# Side-chain changes in a minibinder against a cyanobacterial DUF488 protein

The target was a DUF488 domain-containing protein from Cyanophyceae.

Target sequence: MQTQSPQASIFTFGYGNRKNYDQFLEYLQNHEIDCVVDVRHTPRAWTRKWYGQQIQNLCSEHDVEYYSEPALGNTSGSKNWIPPNLAQADQALQDLAKKIQSCRVLLLCSELDHHKCHRTEVAEQLMKLTGSEIHHCC

Starting minibinder: QSLREKKIERIARLIRETAIQQAKEVPPEYITEENTKEFIKSGDPDEIDSFYKELLEDGEAEVDLVIKKKEGGEVKEVELDLNIKIDKEELNNQ

Predicted structure:
Amino acid sequence: MQTQSPQASIFTFGYGNRKNYDQFLEYLQNHEIDCVVDVRHTPRAWTRKWYGQQIQNLCSEHDVEYYSEPALGNTSGSKNWIPPNLAQADQALQDLAKKIQSCRVLLLCSELDHHKCHRTEVAEQLMKLTGSEIHHCC
Amino acid sequence: QSLREKKIERIARLIRETAIQQAKEVPPEYITEENTKEFIKSGDPDEIDSFYKELLEDGEAEVDLVIKKKEGGEVKEVELDLNIKIDKEELNNQ
Repeated sequence: MQTQSPQASIFTFGYGNRKNYDQFLEYLQNHEIDCVVDVRHTPRAWTRKWYGQQIQNLCSEHDVEYYSEPALGNTSGSKNWIPPNLAQADQALQDLAKKIQSCRVLLLCSELDHHKCHRTEVAEQLMKLTGSEIHHCC
Repeated sequence: QSLREKKIERIARLIRETAIQQAKEVPPEYITEENTKEFIKSGDPDEIDSFYKELLEDGEAEVDLVIKKKEGGEVKEVELDLNIKIDKEELNNQ
């Protein structure tokens, strides 16, 4: 009988200055991501390729679920996470913690460096709720 | 004035100047600092630092500017595909 190691179930990704979808799609495939959760307060970008609708279409083409979760967004403009509504953010975290039990989840936002983005705090709170490991994309 | 607001103002000028230069079919009066700042603020707050990182690394960045203009009492969106370029030496010396 082969012993299995625990698998990381919380992944993060920032599209930053990426010119196309190649690195995003490769990351989804390499980590067998089931679900992308967009944690932008507004799922808009300064380029159309990273609009929420475009990411949803892209994910659908690759059999990956996509959810826009503005409740897990950030209003501070910095790495310090200040959600738009604390009660709604807490509910969204609880709901997402249940989803992690059944799928591999990627938290998506714009900032390339996870140290500068609120998604790191979201991931850490999910880890506290679930015990799942975190894997940050660089 | 905050560091974030200074970045927004600089980005707005760069985008507007580029839009006027590259989108000559659109009258310059439709591309204002006000509607450019509205565009900047309509996106994710993290876009600002990512945009600066792209400019510092590549000397250029893509922007799909969306501006609104009023025609006959209606508000319509105009999309302008821009490539923002800056002298990397000038940016690094600030």

All structures and outcomes here are computational predictions, and none was tested experimentally.

## F39V

F39V sharply reduced predicted binding relative to the starting design, which remained the incumbent. Phe39, in the binder's second helix, had rested against target Trp46, and with valine the complex could not be modelled reliably. The small, branched side chain probably could not replace the ring's contact with the indole.

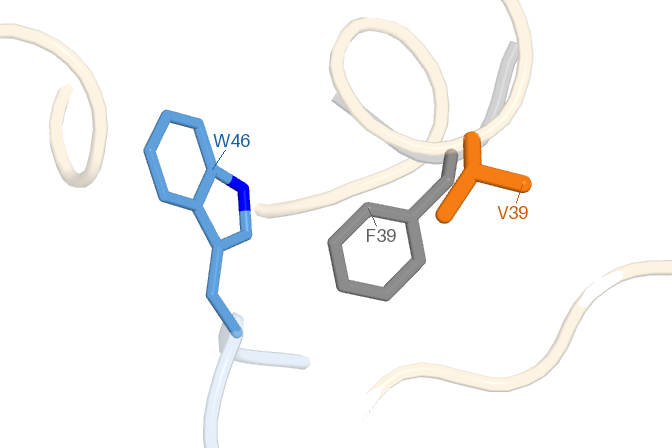
F39V is overlaid on the earlier pose beside target Trp46, with the old side chain gray, the new one orange and the target blue. Throughout, dashed lines are the polar contacts of just the one model drawn; some don't hold up in repeat predictions, and the text doesn't count them.

## E57G

With E57G, predicted binding improved, and the variant became the incumbent. Glycine gave up a hydrogen bond from the third helix to target Asn17. Along that helix, however, Ser50 gained a hydrogen bond to target Ser110, and Lys53 formed a salt bridge with target Glu111, though it also neared target Lys116. Binder Asp49 no longer sat close to the like-charged Glu111. The benefit may therefore have been indirect.

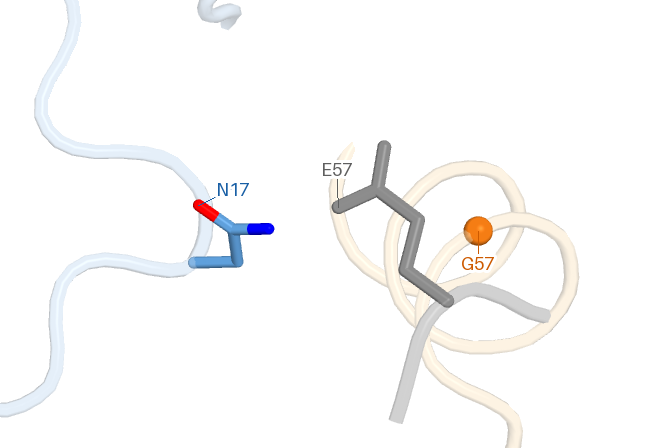
E57G is shown with target Asn17.

## R4F/F39L/F51I/D64Q

This variant was expected to be a much weaker binder than the incumbent. Leu39 lost hold of target Trp46, while Ile51 still touched it and position 4 made no lasting contact either way. In the first strand, Gln64 paired with the backbone of target Thr47, replacing Asp64's bonds to the backbones of Trp46 and Arg48. Disruption around the tryptophan was a plausible cause, though no single change could be blamed.

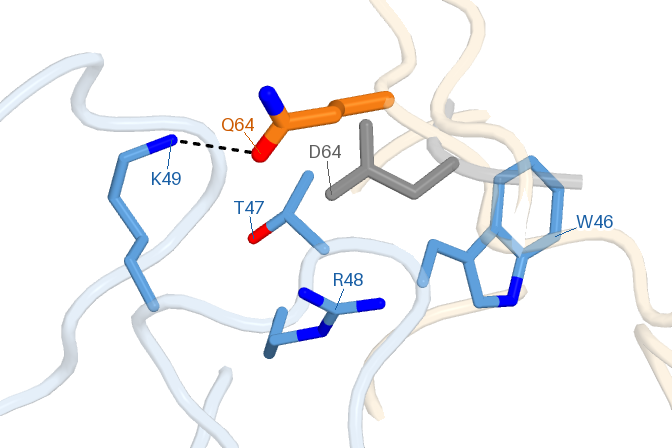
D64Q is shown with target Trp46, Thr47, Arg48 and Lys49.

## K7A/S42Y/D44L/E62S

Predicted binding fell steeply for K7A/S42Y/D44L/E62S. The binder's loop residue Asp44 had hydrogen-bonded to the backbone of target His41, Thr42 and Arg44. Leucine lost those bonds and lay against target Trp46 in a shifted pose. Ser62 dropped the salt bridge to target Lys49, and position 7 stayed off the interface. Tyr42's closer contact with target Thr42 and Arg44 apparently could not offset the lost polar interactions.

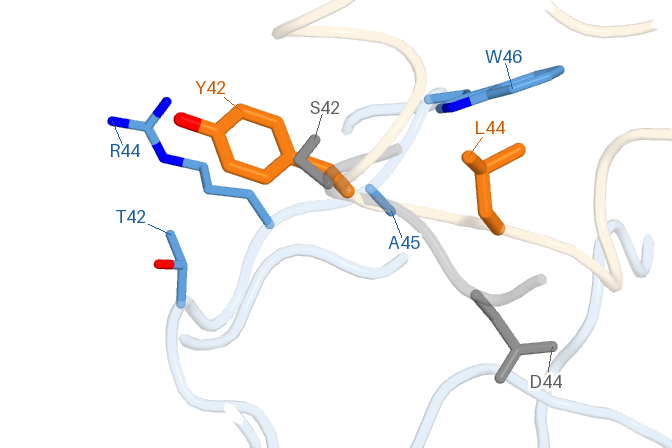
D44L and S42Y are shown with target Thr42, Arg44, Ala45 and Trp46, with the old binder overlaid on the new pose.

## E34Q/S50T/V66I/D81E

Together these changes gave an expected stronger binder and were carried forward. In the third helix, Thr50 kept serine's hydrogen bond to target Ser110 and added close contact with it and Gly16, plausibly through the extra methyl group. Ile66 brushed target Arg44 and Tyr51, while position 34 stayed clear of the target. Glu81 lost the salt bridge to target Arg48, which thus seemed dispensable. The individual contributions were not separated.

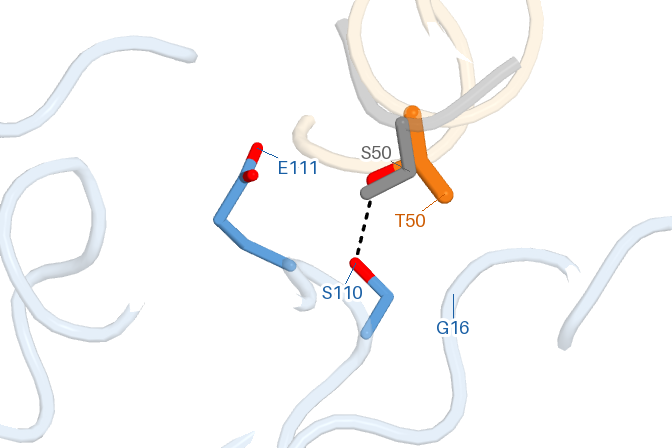
S50T is shown with target Gly16, Ser110 and Glu111.

## F39Q/G43Y/D58N/D64F

The variant carrying these changes was expected to be a far weaker binder. No dependable pose emerged. In the incumbent, Phe39 touched target Trp46, Asp58 bonded to target Asn17, and Asp64 held the target backbone at Trp46 and Arg48. Gly43 skimmed the same target loop, where tyrosine may have been too bulky, but any of the changes could have contributed.

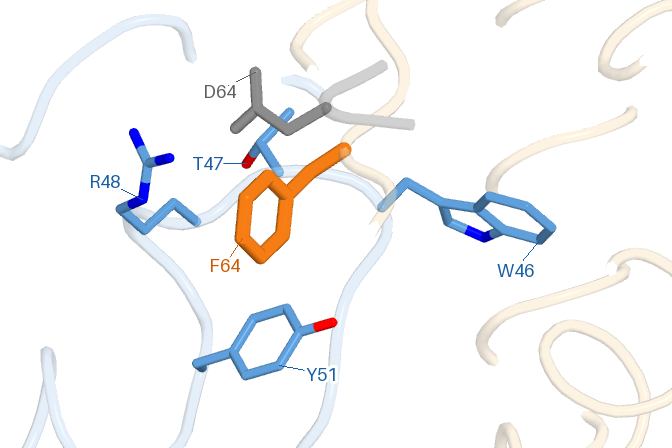
D64F is shown with target Trp46, Thr47, Arg48 and Tyr51.

## E47M

E47M alone greatly reduced predicted binding. Glu47, in the third helix, had hydrogen-bonded to target Tyr15 and the Trp46 backbone. Methionine preserved contact with target Ala45 and Trp46 but made neither bond, and binder Ile40 and Asp44 also lost hydrogen bonds to that loop. Nonpolar contact appeared insufficient at this site.

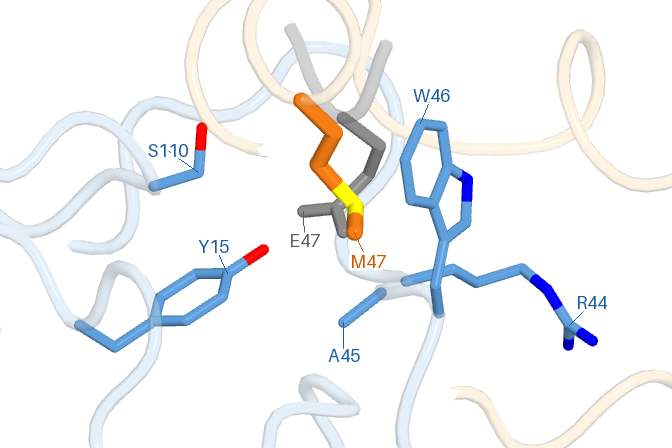
E47M is shown with target Tyr15, Arg44, Ala45, Trp46 and Ser110.

## E60L

Predicted binding was essentially unchanged by E60L, so the incumbent stayed. Glu60, in the first strand, had no lasting target contact, and leucine only grazed target Lys19, consistent with a peripheral position. A new bond from binder Glu54 to the target's Asn17 backbone brought no evident benefit.

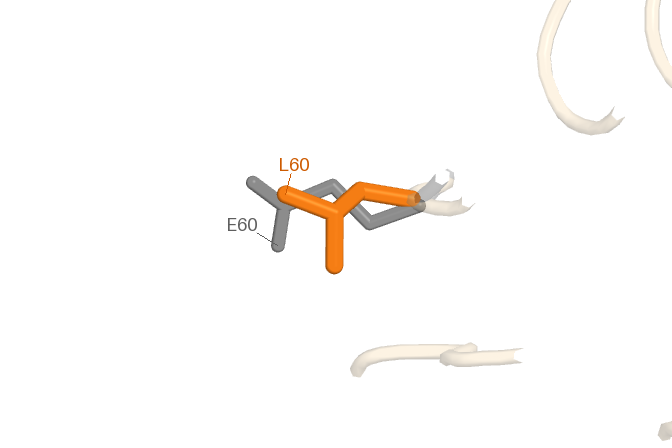
E60L is shown with no target residue near enough to draw.

## S42Y/T50K/F51L/E54S

This combination left predicted binding much reduced. Its placement on the target was uncertain. The changes removed the third-helix side chains that had met target Gly16 and Ser110 (Thr50), Trp46 (Phe51) and Asn17 (Glu54), and enlarged Ser42 beside target Thr42 and Arg44. Lysine may have been too long for threonine's site, but it was not tested alone.

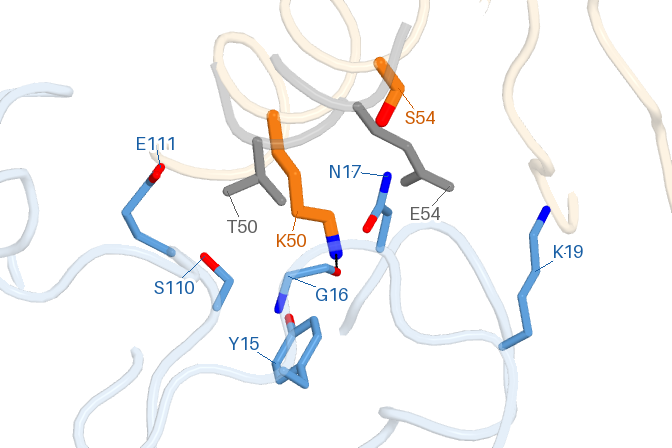
T50K and E54S are shown with target Tyr15, Gly16, Asn17, Lys19, Ser110 and Glu111.

## F39L/E47N/D49G/E62Y

A much weaker binder was expected from F39L/E47N/D49G/E62Y. The complex could not be placed with confidence. The variant replaced Phe39 and Glu47, both already sensitive on their own, and removed Glu62's charge opposite target Lys49. Asp49 had only skirted target Gly77, although glycine could have loosened the third helix.

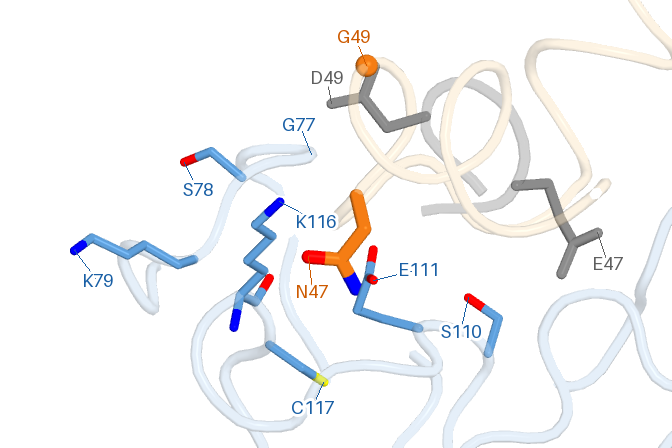
E47N and D49G are overlaid on the earlier pose with target Gly77, Ser78, Lys79, Ser110, Glu111, Lys116 and Cys117.

## F39Y

Despite adding only a hydroxyl, F39Y markedly reduced predicted binding. Tyrosine kept the contact with target Trp46 and even gained a hydrogen bond to its backbone, so the contacts did not explain the loss. Together with the valine result, it suggested a site sensitive to both size and polarity.

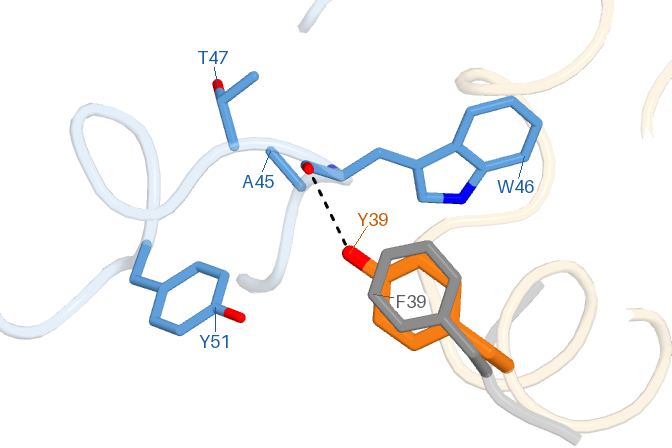
F39Y is shown with target Ala45, Trp46, Thr47 and Tyr51.

## E47D

Shortening the acid with E47D also produced a large drop in predicted binding. Aspartate still bonded to target Tyr15 and gained a bond to Ser110, but lost the Trp46 backbone bond and the Ala45 contact. Binder Ile40 and Asp44 again lost bonds to the target loop. Glutamate's reach therefore seemed to matter along with its polar tip.

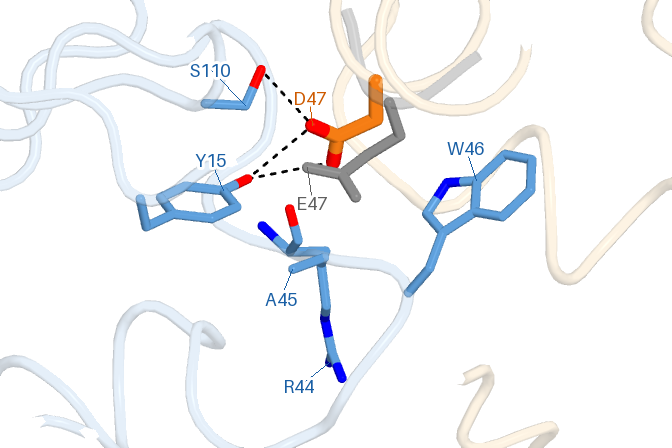
E47D is shown with target Tyr15, Arg44, Ala45, Trp46 and Ser110.

## I11M/F51Q

Predicted binding improved with I11M/F51Q, making this variant the incumbent. Met11 in the first helix and Gln51 in the third both kept their predecessors' contact with target Trp46. Glutamine also hydrogen-bonded to the backbone of target Gly16, which phenylalanine's side chain could not do. That bond offered a plausible explanation, but methionine might equally have helped.

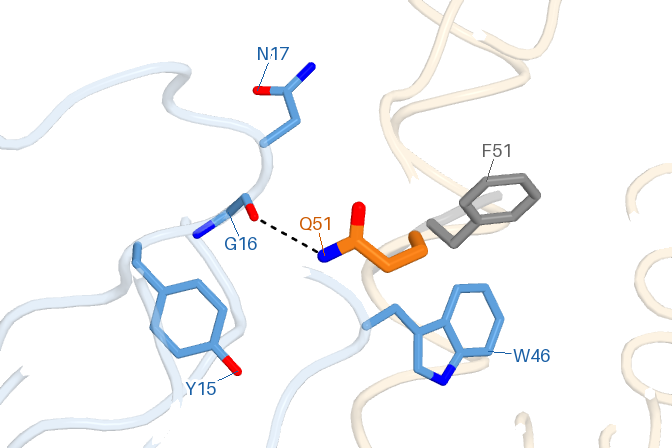
F51Q is shown with target Tyr15, Gly16, Asn17 and Trp46.

## I40L/E47Q/D49E/V63I

Against the new incumbent, this variant was expected to be a substantially weaker binder. Leu40 preserved the backbone hydrogen bond and contact with target Trp46, Ile63 moved closer to that residue, and Glu49 made no lasting contact. Gln47 lost glutamate's hydrogen bonds, while binder Thr50 switched its bond from target Ser110 to Glu111. The earlier single changes made position 47 the leading suspect, without proving it responsible.

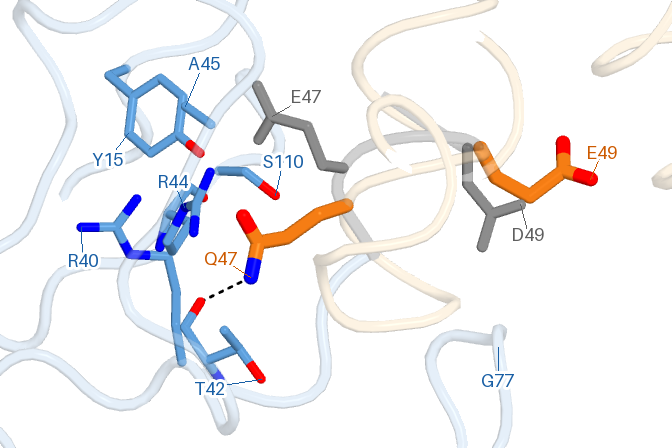
E47Q and D49E are shown with target Tyr15, Arg40, Thr42, Arg44, Ala45, Gly77 and Ser110.

## E54Q/A61S

E54Q/A61S left predicted binding about the same and was not kept. Gln54 retained the third helix's contacts with target Asn17 and Leu112 and added a hydrogen bond to Asn17, while position 61 remained off the interface. New bonds from binder Arg4 and Asp46 to the target backbone gave no net gain either. The charge at position 54 appeared unnecessary.

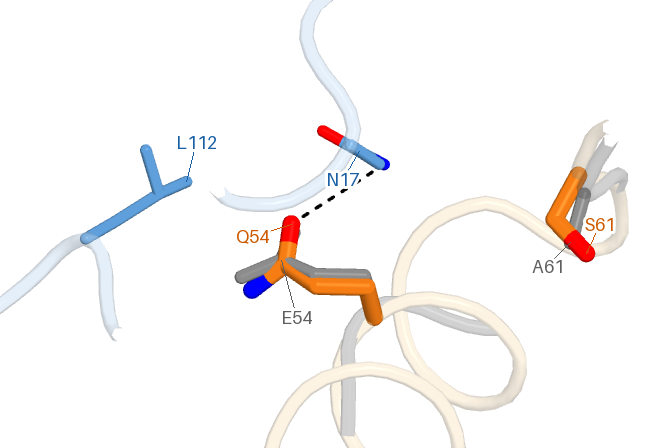
E54Q and A61S are shown with target Asn17 and Leu112.

## P45K

With P45K, predicted binding was severely reduced. Pro45 had lain against target His41, and the lysine variant yielded no reliable complex. Proline's rigidity may have positioned the neighbouring binder Asp44, and a positive charge may have been unwelcome near the target's arginine-bearing loop.

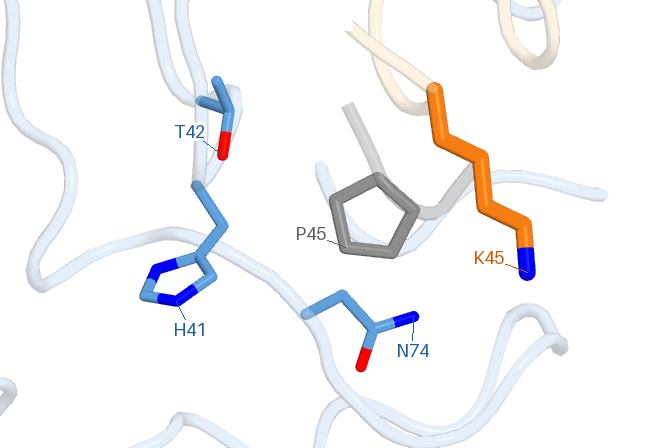
P45K is overlaid on the earlier pose with target His41, Thr42 and Asn74.

## What the target wants from a binder

The best design combined E57G, E34Q/S50T/V66I/D81E and I11M/F51Q. It was expected to be a far stronger binder than the start, and its interface was modelled with confidence.

Final sequence: QSLREKKIERMARLIRETAIQQAKEVPPEYITEQNTKEFIKSGDPDEIDTQYKELLGDGEAEVDLIIKKKEGGEVKEVELELNIKIDKEELNNQ

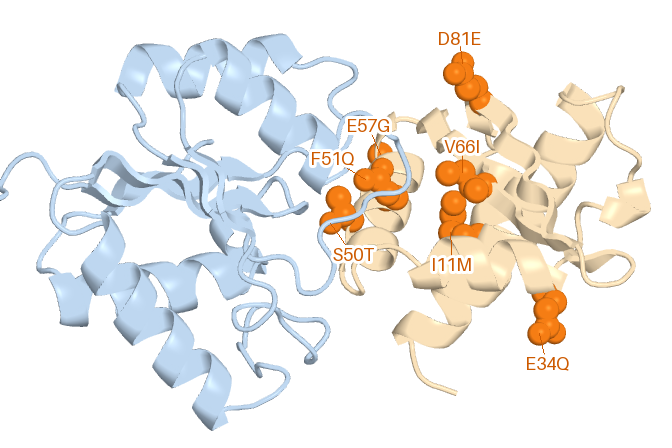
The final complex is shown with the target pale blue, the binder pale orange and side chains that differ from the start as orange spheres.

The predictions favored surrounding target Trp46 with mostly nonpolar side chains: binder Met11, Ile15, Phe39, Ile40 and Ile48, joined by Gln51, whose amide also reached target Gly16. Position 39 favored phenylalanine, with both valine and tyrosine costly on their own.

They also favored polar groups fitted to the target's loop backbone. Binder Glu47 linked target Tyr15 to the Trp46 backbone, and neither a shorter acid nor a nonpolar chain could replace it. Asp44 and Asp64 held the loop on either side of the tryptophan and seemed worth keeping, although they were only changed in combinations. The best design also had a small hydroxyl-bearing residue, Thr50, at target Ser110, and opposite charges facing target Lys49 (Glu62) and Glu111 (Lys53).

Positions 54, 57, 60, 61 and 81 appeared more tolerant. The predictions argued against replacing Phe39, Pro45 or Glu47, and against assuming that an added hydrogen bond makes a better design.